# Antibody Fv design against a Ramlibacter surface-adhesin E family protein

Target, a surface-adhesin E family protein from Ramlibacter (possibly a single domain): MKKPVLALCCATMSCAAMASWVRVAEDPEAIAYYDPASVEHTAHVATLWELRDFRRAATSASDRVFRSAKSQTQYDCAAERGRVIVQQPFEGQMGEGRALDAPRIDGDWEAIDPGSARAAVLAQVCGK

Starting Fv, with its heavy chain (HC) and light chain (LC) each numbered sequentially: VH: QVQLVESGGGVVQPGRSLRLSCAASGFTYNGGVTHWVRQAPGKGLEWVALITYQGSLKYYADSVKGRFTISRDNSKNTVYLQVNTLRAEDTALYYCARARPVDNYWDIDLLEYWGQGTLVTVSS VL: QSVLTQPPSVSAAPGQMVTISCSGSSSNFGNKLISWYQHLPGTAPKLLIYDDSYRPSGIPDRFSGSKSGTSVTLGITGLQTGDEADYYCGTEGNSNSPVVFGGGTKLTVL

This is the structural model for those sequences.
């Protein structure tokens, strides 16, 4: 009846569209994810959304309390460098709860440390 | 070199007050997110209070709520604990501790840097 | 009061190994990370282990932490007389109490 229809809908595009975060790495501070559906390529540059899910509640120097942060990032697949464009903290885990102010950072291109979460994302979005 | 130094302890009668100080030096963000933790004689560690870096968030253990007030003066790199209406059970060694810093933030519940403590004795 | 329970004491000989347990309500272990502190006599407490099993810089690898389901332990191998201390587990508390400590375990090295 209605339950079988819900199960069928979950097996369709709506369930796939809701599964956005793929785990790529972890360190003592956080688990790192990216959203494959957000990846856009322009020439050798990939632009996407990433998520760091912090293992504990954290506060910033401005007294904001947060448990995760989403970042819009870019990767230069040719130079193997990366940068952060926007970073948005969230009070909840996994980008849930109240979003805090997200200043546009427009960070400089930086070398990517081998073995880092950024290196894992680079490999995923730039190919091997 | 990083350092937290407590002061202001002493022997006082019940019902009196003291102001404890925690002076920070050598830290990038002074004392950062700062906690007070106490240990009564023969007892374990008991968390007392915390203050965030700007001082806009303050939390207290139920055992001291309404009697203790945490504050900070970042121009002096110092966190204060005003301990009012003292009782015999407030007798303890009072430590200040700074939460573990990670990049531009602190893990609130991980107390990585500790001072050596200041003793408060409440006796008639 | 404390939601974390530890044995009041443990003992072992120099060179041997000891484990110290920490337990709490099932909801705390399901969603919480556990830290460990060493409190040597006459000194400040020191963070030994965070996030169940990670060591801060400067902590020797003979100190280890583990969490499996509701089983939480601190392990100390190659015991030295200087390890004689009180050991506390800790975790994030409730909304009005961000830090909770266990009751502590006195380690005697005989």
């Amino acid at each position: 009846m209605k339950k079988p229809v819900l199960a069928l809908c979950c097996a369709t595009m709506s369930c796939a569209a809701m599964a956005s975060w793929v785990r790529v790495a972890e360190d003592p501070e956080a688990i790192a994810y990216y959203d494959p559906a957000s990846v856009e390529h322009t020439a050798h540059v990939a632009t996407l959304w990433e998520l760091r899910d912090f293992r504990r509640a954290a506060t910033s120097a401005s007294d904001r309390v947060f448990r995760s942060a989403k970042s819009q990032t870019q990767y230069d697949c040719a130079a193997e460098r990366g940068r952060v464009i926007v970073q948005q903290p969230f009070e909840g885990q996994m980008g849930e709860g109240r979003a805090l102010d997200a200043p546009r950072i427009d960070g400089d291109w930086e070398a990517i440390d081998p073995g880092s979460a950024r290196a894992a994302v680079l490999a995923q979005v730039c190919g091997k | 070199q990083v350092q937290l130094v407590e002061s202001g302890g002493g022997v006082v009668q019940p019902g009196r007050s003291l102001r404890l100080s925690c002076a920070a030096s050598g830290f990038t963000y002074n004392g950062g997110v700062t906690h007070w933790v106490r240990q009564a004689p023969g007892k374990g560690l008991e968390w007392v209070a915390l203050i965030t870096y700007q001082g806009s968030l303050k939390y207290y253990a139920d055992s001291v709520k309404g009697r203790f007030t945490i504050s900070r003066d970042n121009s002096k790199n110092t966190v204060y604990l005003q301990v009012n209406t003292l009782r015999a059970e407030d007798t303890a060694l009072y430590y200040c501790a700074r939460a573990r810093p990670v990049d531009n933030y602190w893990d609130i519940d991980l107390l990585e840097y500790w001072g050596q403590g200041t003793l408060v004795t409440v006796s008639s | 009061q404390s939601v974390l329970t530890q044995p009041p004491s443990v003992s072992a000989a120099p060179g041997q190994m000891v484990t110290i347990s920490c337990s709490g309500s099932s909801s705390n272990f399901g969603n919480k990370l556990i830290s460990w502190y060493q409190h040597l006599p006459g000194t400040a407490p020191k963070l030994l282990i965070y996030d169940d099993s990670y060591r801060p810089s400067g902590i020797p690898d003979r100190f280890s932490g583990s969490k499996s389901g509701t089983s939480v332990t601190l392990g100390i191998t190659g015991l030295q007389t200087g390890d004689e201390a009180d050991y506390y587990c800790g975790t994030e508390g409730n909304s009005n109490s961000p830090v909770v400590f266990g009751g502590g375990t006195k380690l005697t090295v005989l």

All structures and effects on binding described here were predicted computationally, and none was measured in the laboratory.

## Round 1: threonine in place of LC Glu92

Threonine in place of LC Glu92, in CDR-L3, was predicted to be advantageous. The starting design had no reliable docked position, whereas the edited one settled with LC Thr92 against target Arg56. A smaller, neutral side chain may have fitted better there, though there were no earlier contacts to compare. This design became the baseline, the best so far and the one on which further edits were made.

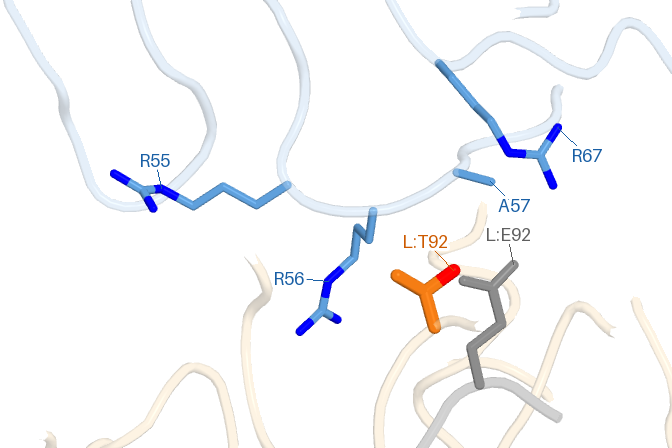
Threonine in place of LC Glu92 near target Arg55, Arg56, Ala57 and Arg67, with the old side chain gray, the new one orange and target residues blue. These views use one predicted model apiece and draw its polar contacts as dashes; the text follows the consensus of the predictions, so the two can differ.

## Round 2: tyrosine in place of HC Asp109

With tyrosine in place of HC Asp109, in CDR-H3, the prediction was for severe damage. The aspartate had rested against target Arg56 and formed a salt bridge with it, while the variant could not be placed on the target with confidence. Trading a compact carboxylate for a neutral ring probably removed an anchoring charge pair. The baseline kept its aspartate.

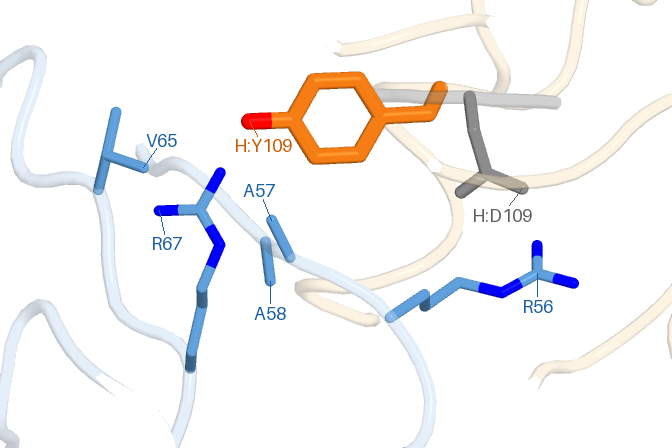
Tyrosine in place of HC Asp109, overlaid on the earlier pose, with target Arg56, Ala57, Ala58, Val65 and Arg67.

## Round 3: phenylalanine in place of HC Tyr29

Phenylalanine in place of HC Tyr29, in CDR-H1, was predicted to be damaging and was dropped. The edit removed only a hydroxyl from a residue with no consistent target contact, yet the complex became uncertain. The contacts did not explain this result.

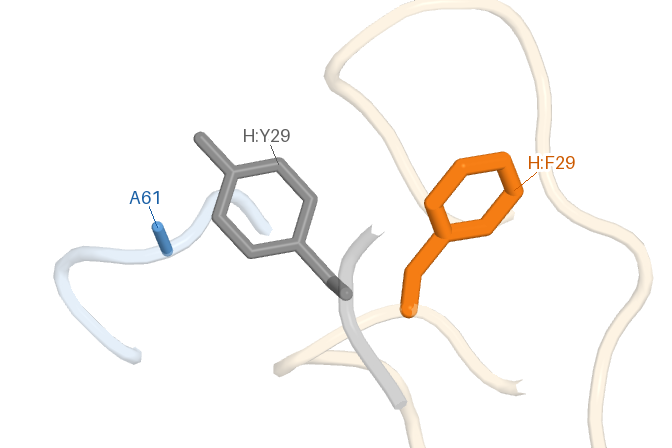
Phenylalanine in place of HC Tyr29, shown with target Ala61.

## Round 4: tryptophan in place of HC Tyr105, serine in place of HC Asp109, isoleucine in place of LC Leu33

This round put tryptophan in place of HC Tyr105, serine in place of HC Asp109 and isoleucine in place of LC Leu33, a combination predicted to be highly damaging. In the baseline's CDR-H3, Tyr105 lay against target Ser60 and Phe66, and Asp109 paired with target Arg56. LC Leu33, in CDR-L1, touched target Arg55 and Arg56.

No dependable pose remained, and the set was discarded. Losing the acid was a plausible cause given round 2, but the larger ring or the altered branching could also have contributed.

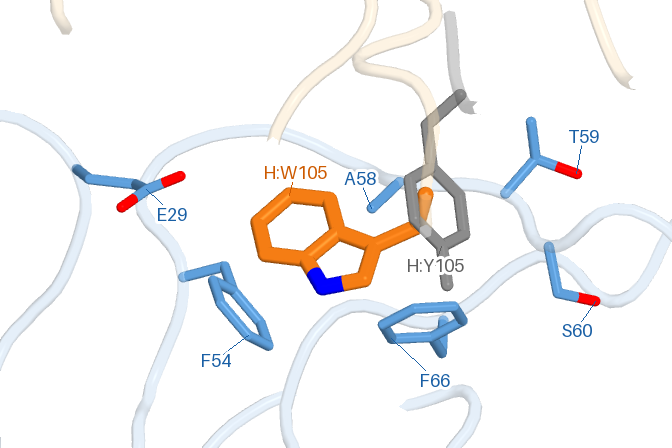
Tryptophan in place of HC Tyr105, with target Glu29, Phe54, Ala58, Thr59, Ser60 and Phe66.

## Round 5: alanine in place of HC Ser56

Alanine in place of HC Ser56, in CDR-H2, was predicted to do severe damage. The serine had sat against target Asp63, hydrogen bonding to it through both backbone and side chain. Alanine has no side-chain hydrogen bond donor to offer this polar part of the target, which may be why the variant lacked a convincing pose. The baseline was unchanged.

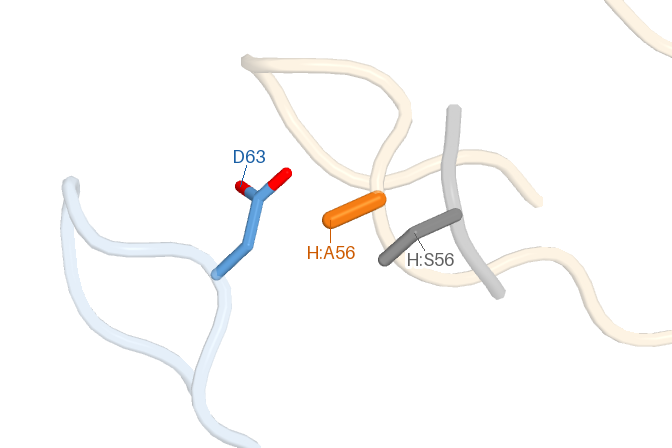
Alanine in place of HC Ser56, beside target Asp63.

## Round 6: arginine in place of HC Thr52, phenylalanine in place of HC Leu110, tyrosine in place of LC Asn31

Arginine in place of HC Thr52, phenylalanine in place of HC Leu110 and tyrosine in place of LC Asn31 were together predicted to be very damaging. HC Thr52 in CDR-H2 had hydrogen bonded to target Asp63, and HC Leu110 in CDR-H3 had leaned on target Arg56. LC Asn31 in CDR-L1 had touched target Ile31 and made a backbone hydrogen bond to target Arg55.

The variant's placement was unresolved. Every edit added bulk at an existing contact, so crowding was a reasonable guess, but none could be blamed individually. None was kept.

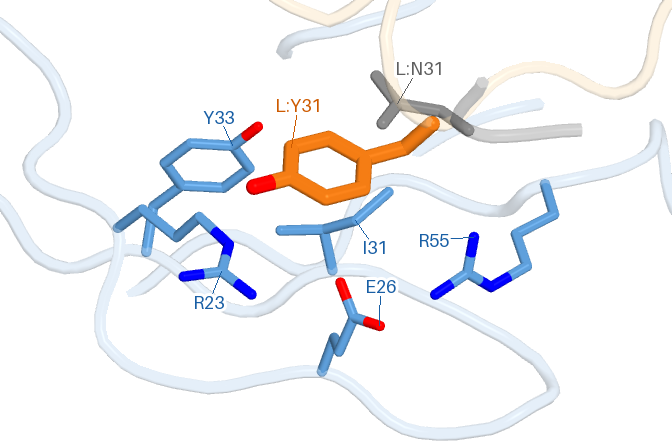
Tyrosine in place of LC Asn31, with target Arg23, Glu26, Ile31, Tyr33 and Arg55.

## Round 7: histidine in place of HC Asp109

Histidine in place of HC Asp109 was predicted to be damaging, though less so than tyrosine. The aspartate's packing and salt bridge with target Arg56 again gave way to an uncertain complex. Histidine is polar but not negatively charged, so the result suggested that polarity alone was insufficient here. Aspartate stayed.

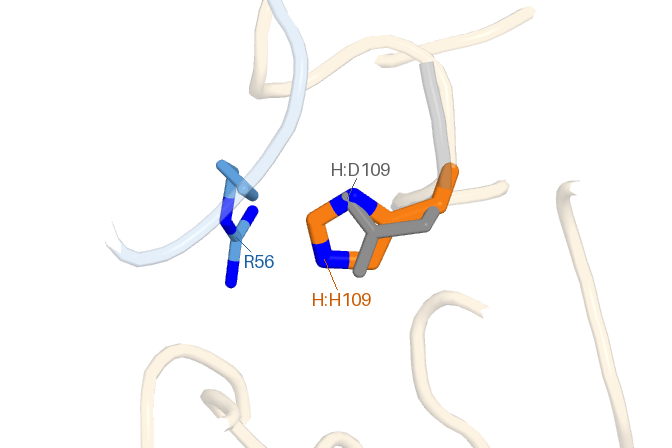
Histidine in place of HC Asp109, overlaid on the earlier pose, with target Arg56.

## Round 8: threonine in place of HC Asp107

Threonine in place of HC Asp107, in CDR-H3, was predicted to be advantageous and gave a new baseline. This aspartate had also formed a salt bridge with target Arg56, and threonine kept only the packing against it.

The pose shifted. HC Val102 met target Glu29, HC Asp103 formed a salt bridge with target Arg52, and LC Tyr54 reached target Pro28. Meanwhile HC Leu57 left target Val65, and LC Asn31 lost its contacts with target Ile31 and Arg55. With HC Asp109 still paired to target Arg56, the neighbouring acid may have been dispensable, and removing it may have let the loop settle more favorably.

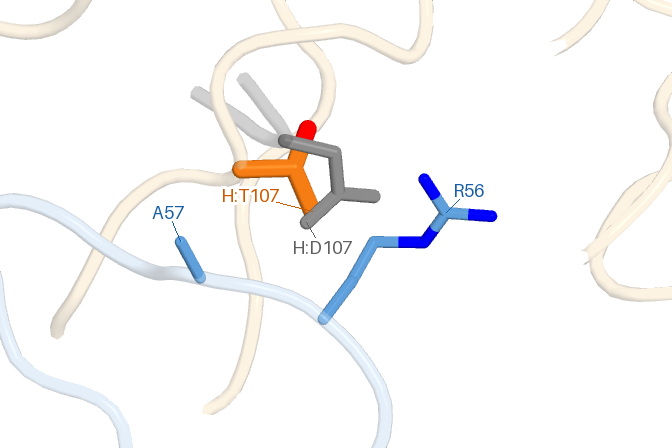
Threonine in place of HC Asp107, with target Arg56 and Ala57.

## Round 9: leucine in place of HC Tyr105, tryptophan in place of HC Asp109, histidine in place of LC Tyr54

Heavy damage was predicted for leucine in place of HC Tyr105, tryptophan in place of HC Asp109 and histidine in place of LC Tyr54. HC Tyr105 had covered target Thr59, Ser60 and Phe66, HC Asp109 had held its salt bridge to target Arg56, and LC Tyr54 in CDR-L2 had rested on target Pro28.

The variant did not dock reliably and was set aside. It lacked the acid and also shrank both tyrosines' packing surfaces, and these effects could not be separated.

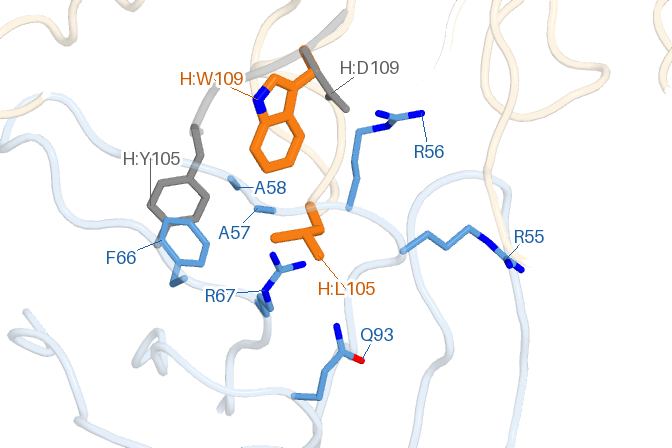
Leucine in place of HC Tyr105 and tryptophan in place of HC Asp109, overlaid on the earlier pose, with target Arg55, Arg56, Ala57, Ala58, Phe66, Arg67 and Gln93.

## Round 10: asparagine in place of HC Val102

Asparagine in place of HC Val102, in CDR-H3, was predicted to be strongly damaging, so valine was retained. Valine had packed against target Glu29, and with asparagine the pose was no longer well defined. Although glutamate is charged, its stem is nonpolar, and a branched hydrophobic neighbour may have suited it better than an amide.

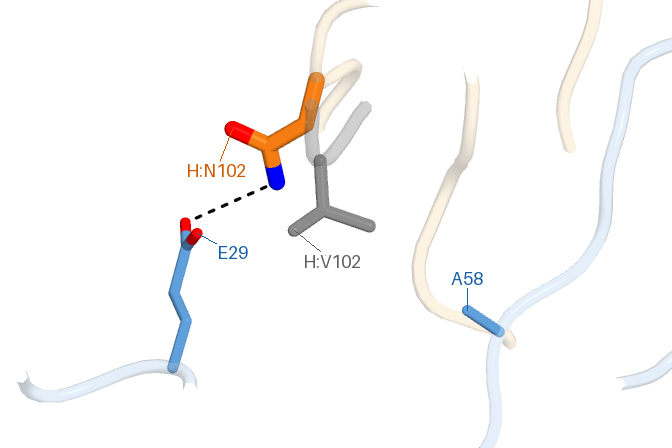
Asparagine in place of HC Val102, with target Glu29 and Ala58.

## Round 11: valine in place of HC Tyr53

Valine in place of HC Tyr53, in CDR-H2, was predicted to be damaging and was not adopted. Both residues touched target Ala61 and made a backbone hydrogen bond to target Asp63, so the contacts left the difference unexplained. The larger ring may have filled the space more fully or supported the loop.

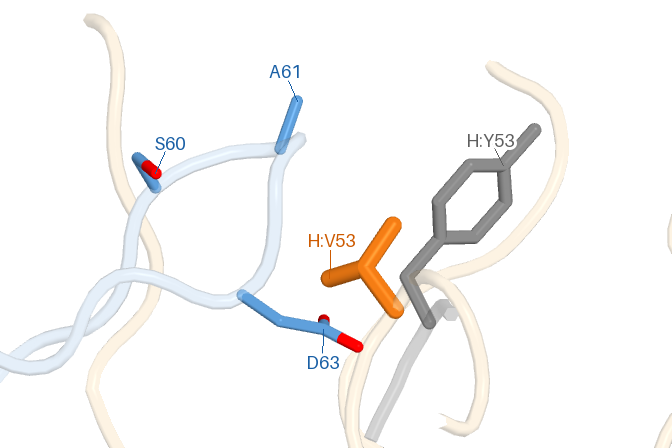
Valine in place of HC Tyr53, with target Ser60, Ala61 and Asp63.

## Round 12: alanine in place of HC Leu110

For alanine in place of HC Leu110, the predicted effect was severely damaging. Leucine had lain against target Arg56, and shortening it to a methyl group left no trustworthy pose. Arginine's long side chain offers packing surface as well as charge, and alanine was probably too small to use it. Leucine stayed in the baseline.

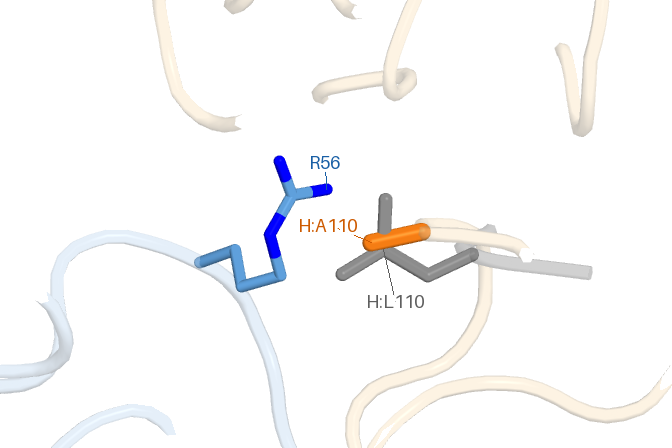
Alanine in place of HC Leu110, beside target Arg56.

## Round 13: phenylalanine in place of LC Ser97

Phenylalanine in place of LC Ser97, in CDR-L3, was predicted to be advantageous and joined the baseline. Neither residue made a persistent target contact at this stage, so the contacts offered no clear reason for the gain.

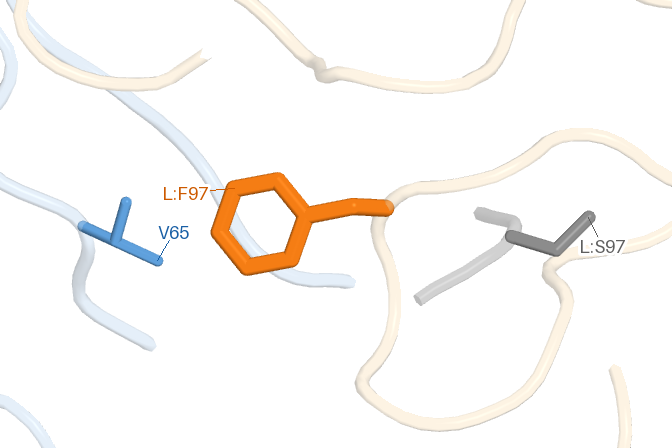
Phenylalanine in place of LC Ser97, with the old binder overlaid on the new pose and target Val65 shown.

## Round 14: lysine in place of HC Ser56, serine in place of LC Thr92, lysine in place of LC Pro98

Lysine in place of HC Ser56, serine in place of LC Thr92 and lysine in place of LC Pro98 were jointly predicted to be advantageous, and all were carried forward. HC Lys56 kept the packing and backbone hydrogen bond with target Asp63, but its side chain bonded to the backbone of target Ser62 instead. Unlike the alanine of round 5, it could still donate a hydrogen bond.

In CDR-L3, LC Ser92 only grazed target Arg56, as threonine had by then, and position 98 had no lasting contact before or after. Elsewhere, HC Asp103 added packing against target Arg52, and LC Tyr54 gained packing and a hydrogen bond with target Arg55. No single edit could be credited.

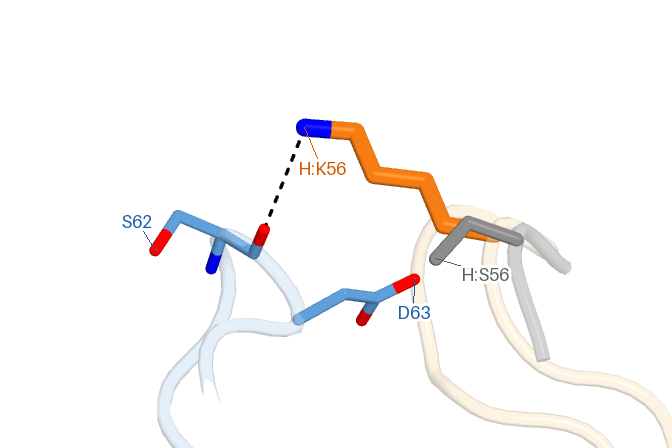
Lysine in place of HC Ser56, with target Ser62 and Asp63.

## The final design

The best design overall came from round 14: VH: QVQLVESGGGVVQPGRSLRLSCAASGFTYNGGVTHWVRQAPGKGLEWVALITYQGKLKYYADSVKGRFTISRDNSKNTVYLQVNTLRAEDTALYYCARARPVDNYWTIDLLEYWGQGTLVTVSS VL: QSVLTQPPSVSAAPGQMVTISCSGSSSNFGNKLISWYQHLPGTAPKLLIYDDSYRPSGIPDRFSGSKSGTSVTLGITGLQTGDEADYYCGTSGNSNFKVVFGGGTKLTVL

It differed from the start at HC Lys56 and Thr107 and at LC Ser92, Phe97 and Lys98. It was predicted to be far better than the starting design, with a moderately confident interface.

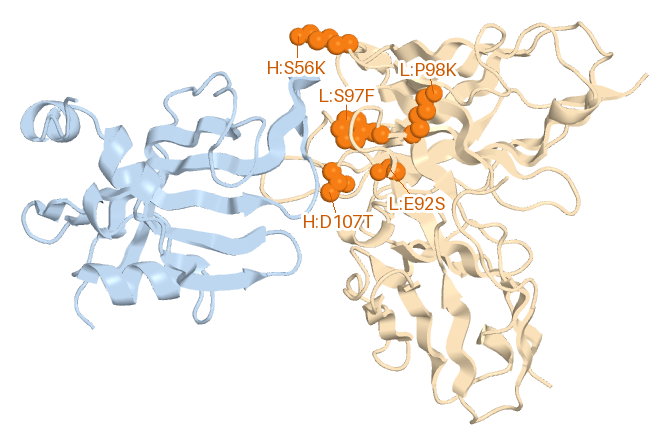
The whole final complex, with the target pale blue, the binder pale orange and side chains that differ from the start as orange spheres.

## What this target wants from a binder

The predictions favored surrounding target Arg56 with both charge and packing. HC Asp109 and LC Asp51 supplied salt bridges, while HC Thr107, HC Leu110 and LC Leu33 lay against it. Every variant lacking the acid at HC 109 fared worse, whereas neutral threonine was preferred to aspartate at HC 107 and to glutamate at LC 92.

Around target Ala61 to Asp63, the models favored a hydrogen-bonding CDR-H2, with HC Thr52 through Lys56 all engaging Asp63. They preferred tyrosine to valine at HC 53, and a side-chain donor appeared useful at HC 56.

CDR-H3 carried much of the remaining interface. HC Arg100 and Asp103 paired with target Glu29 and Arg52 respectively, and hydrophobic HC Val102 touched target Glu29 and Phe54. HC Tyr105, Trp106 and Ile108 together covered target Phe54, Ala58 to Ala61, Val65 and Phe66. At the edges, LC Tyr50 and Tyr54 met target Pro28, and LC Phe97 ended up against target Ala57 and Val65. Several of these positions were never edited alone, so their roles rested on modelled contacts.

The predictions argued against removing the charge at HC 109, using alanine at HC 56 or 110, placing asparagine at HC 102, and dropping the hydroxyl of HC Tyr29.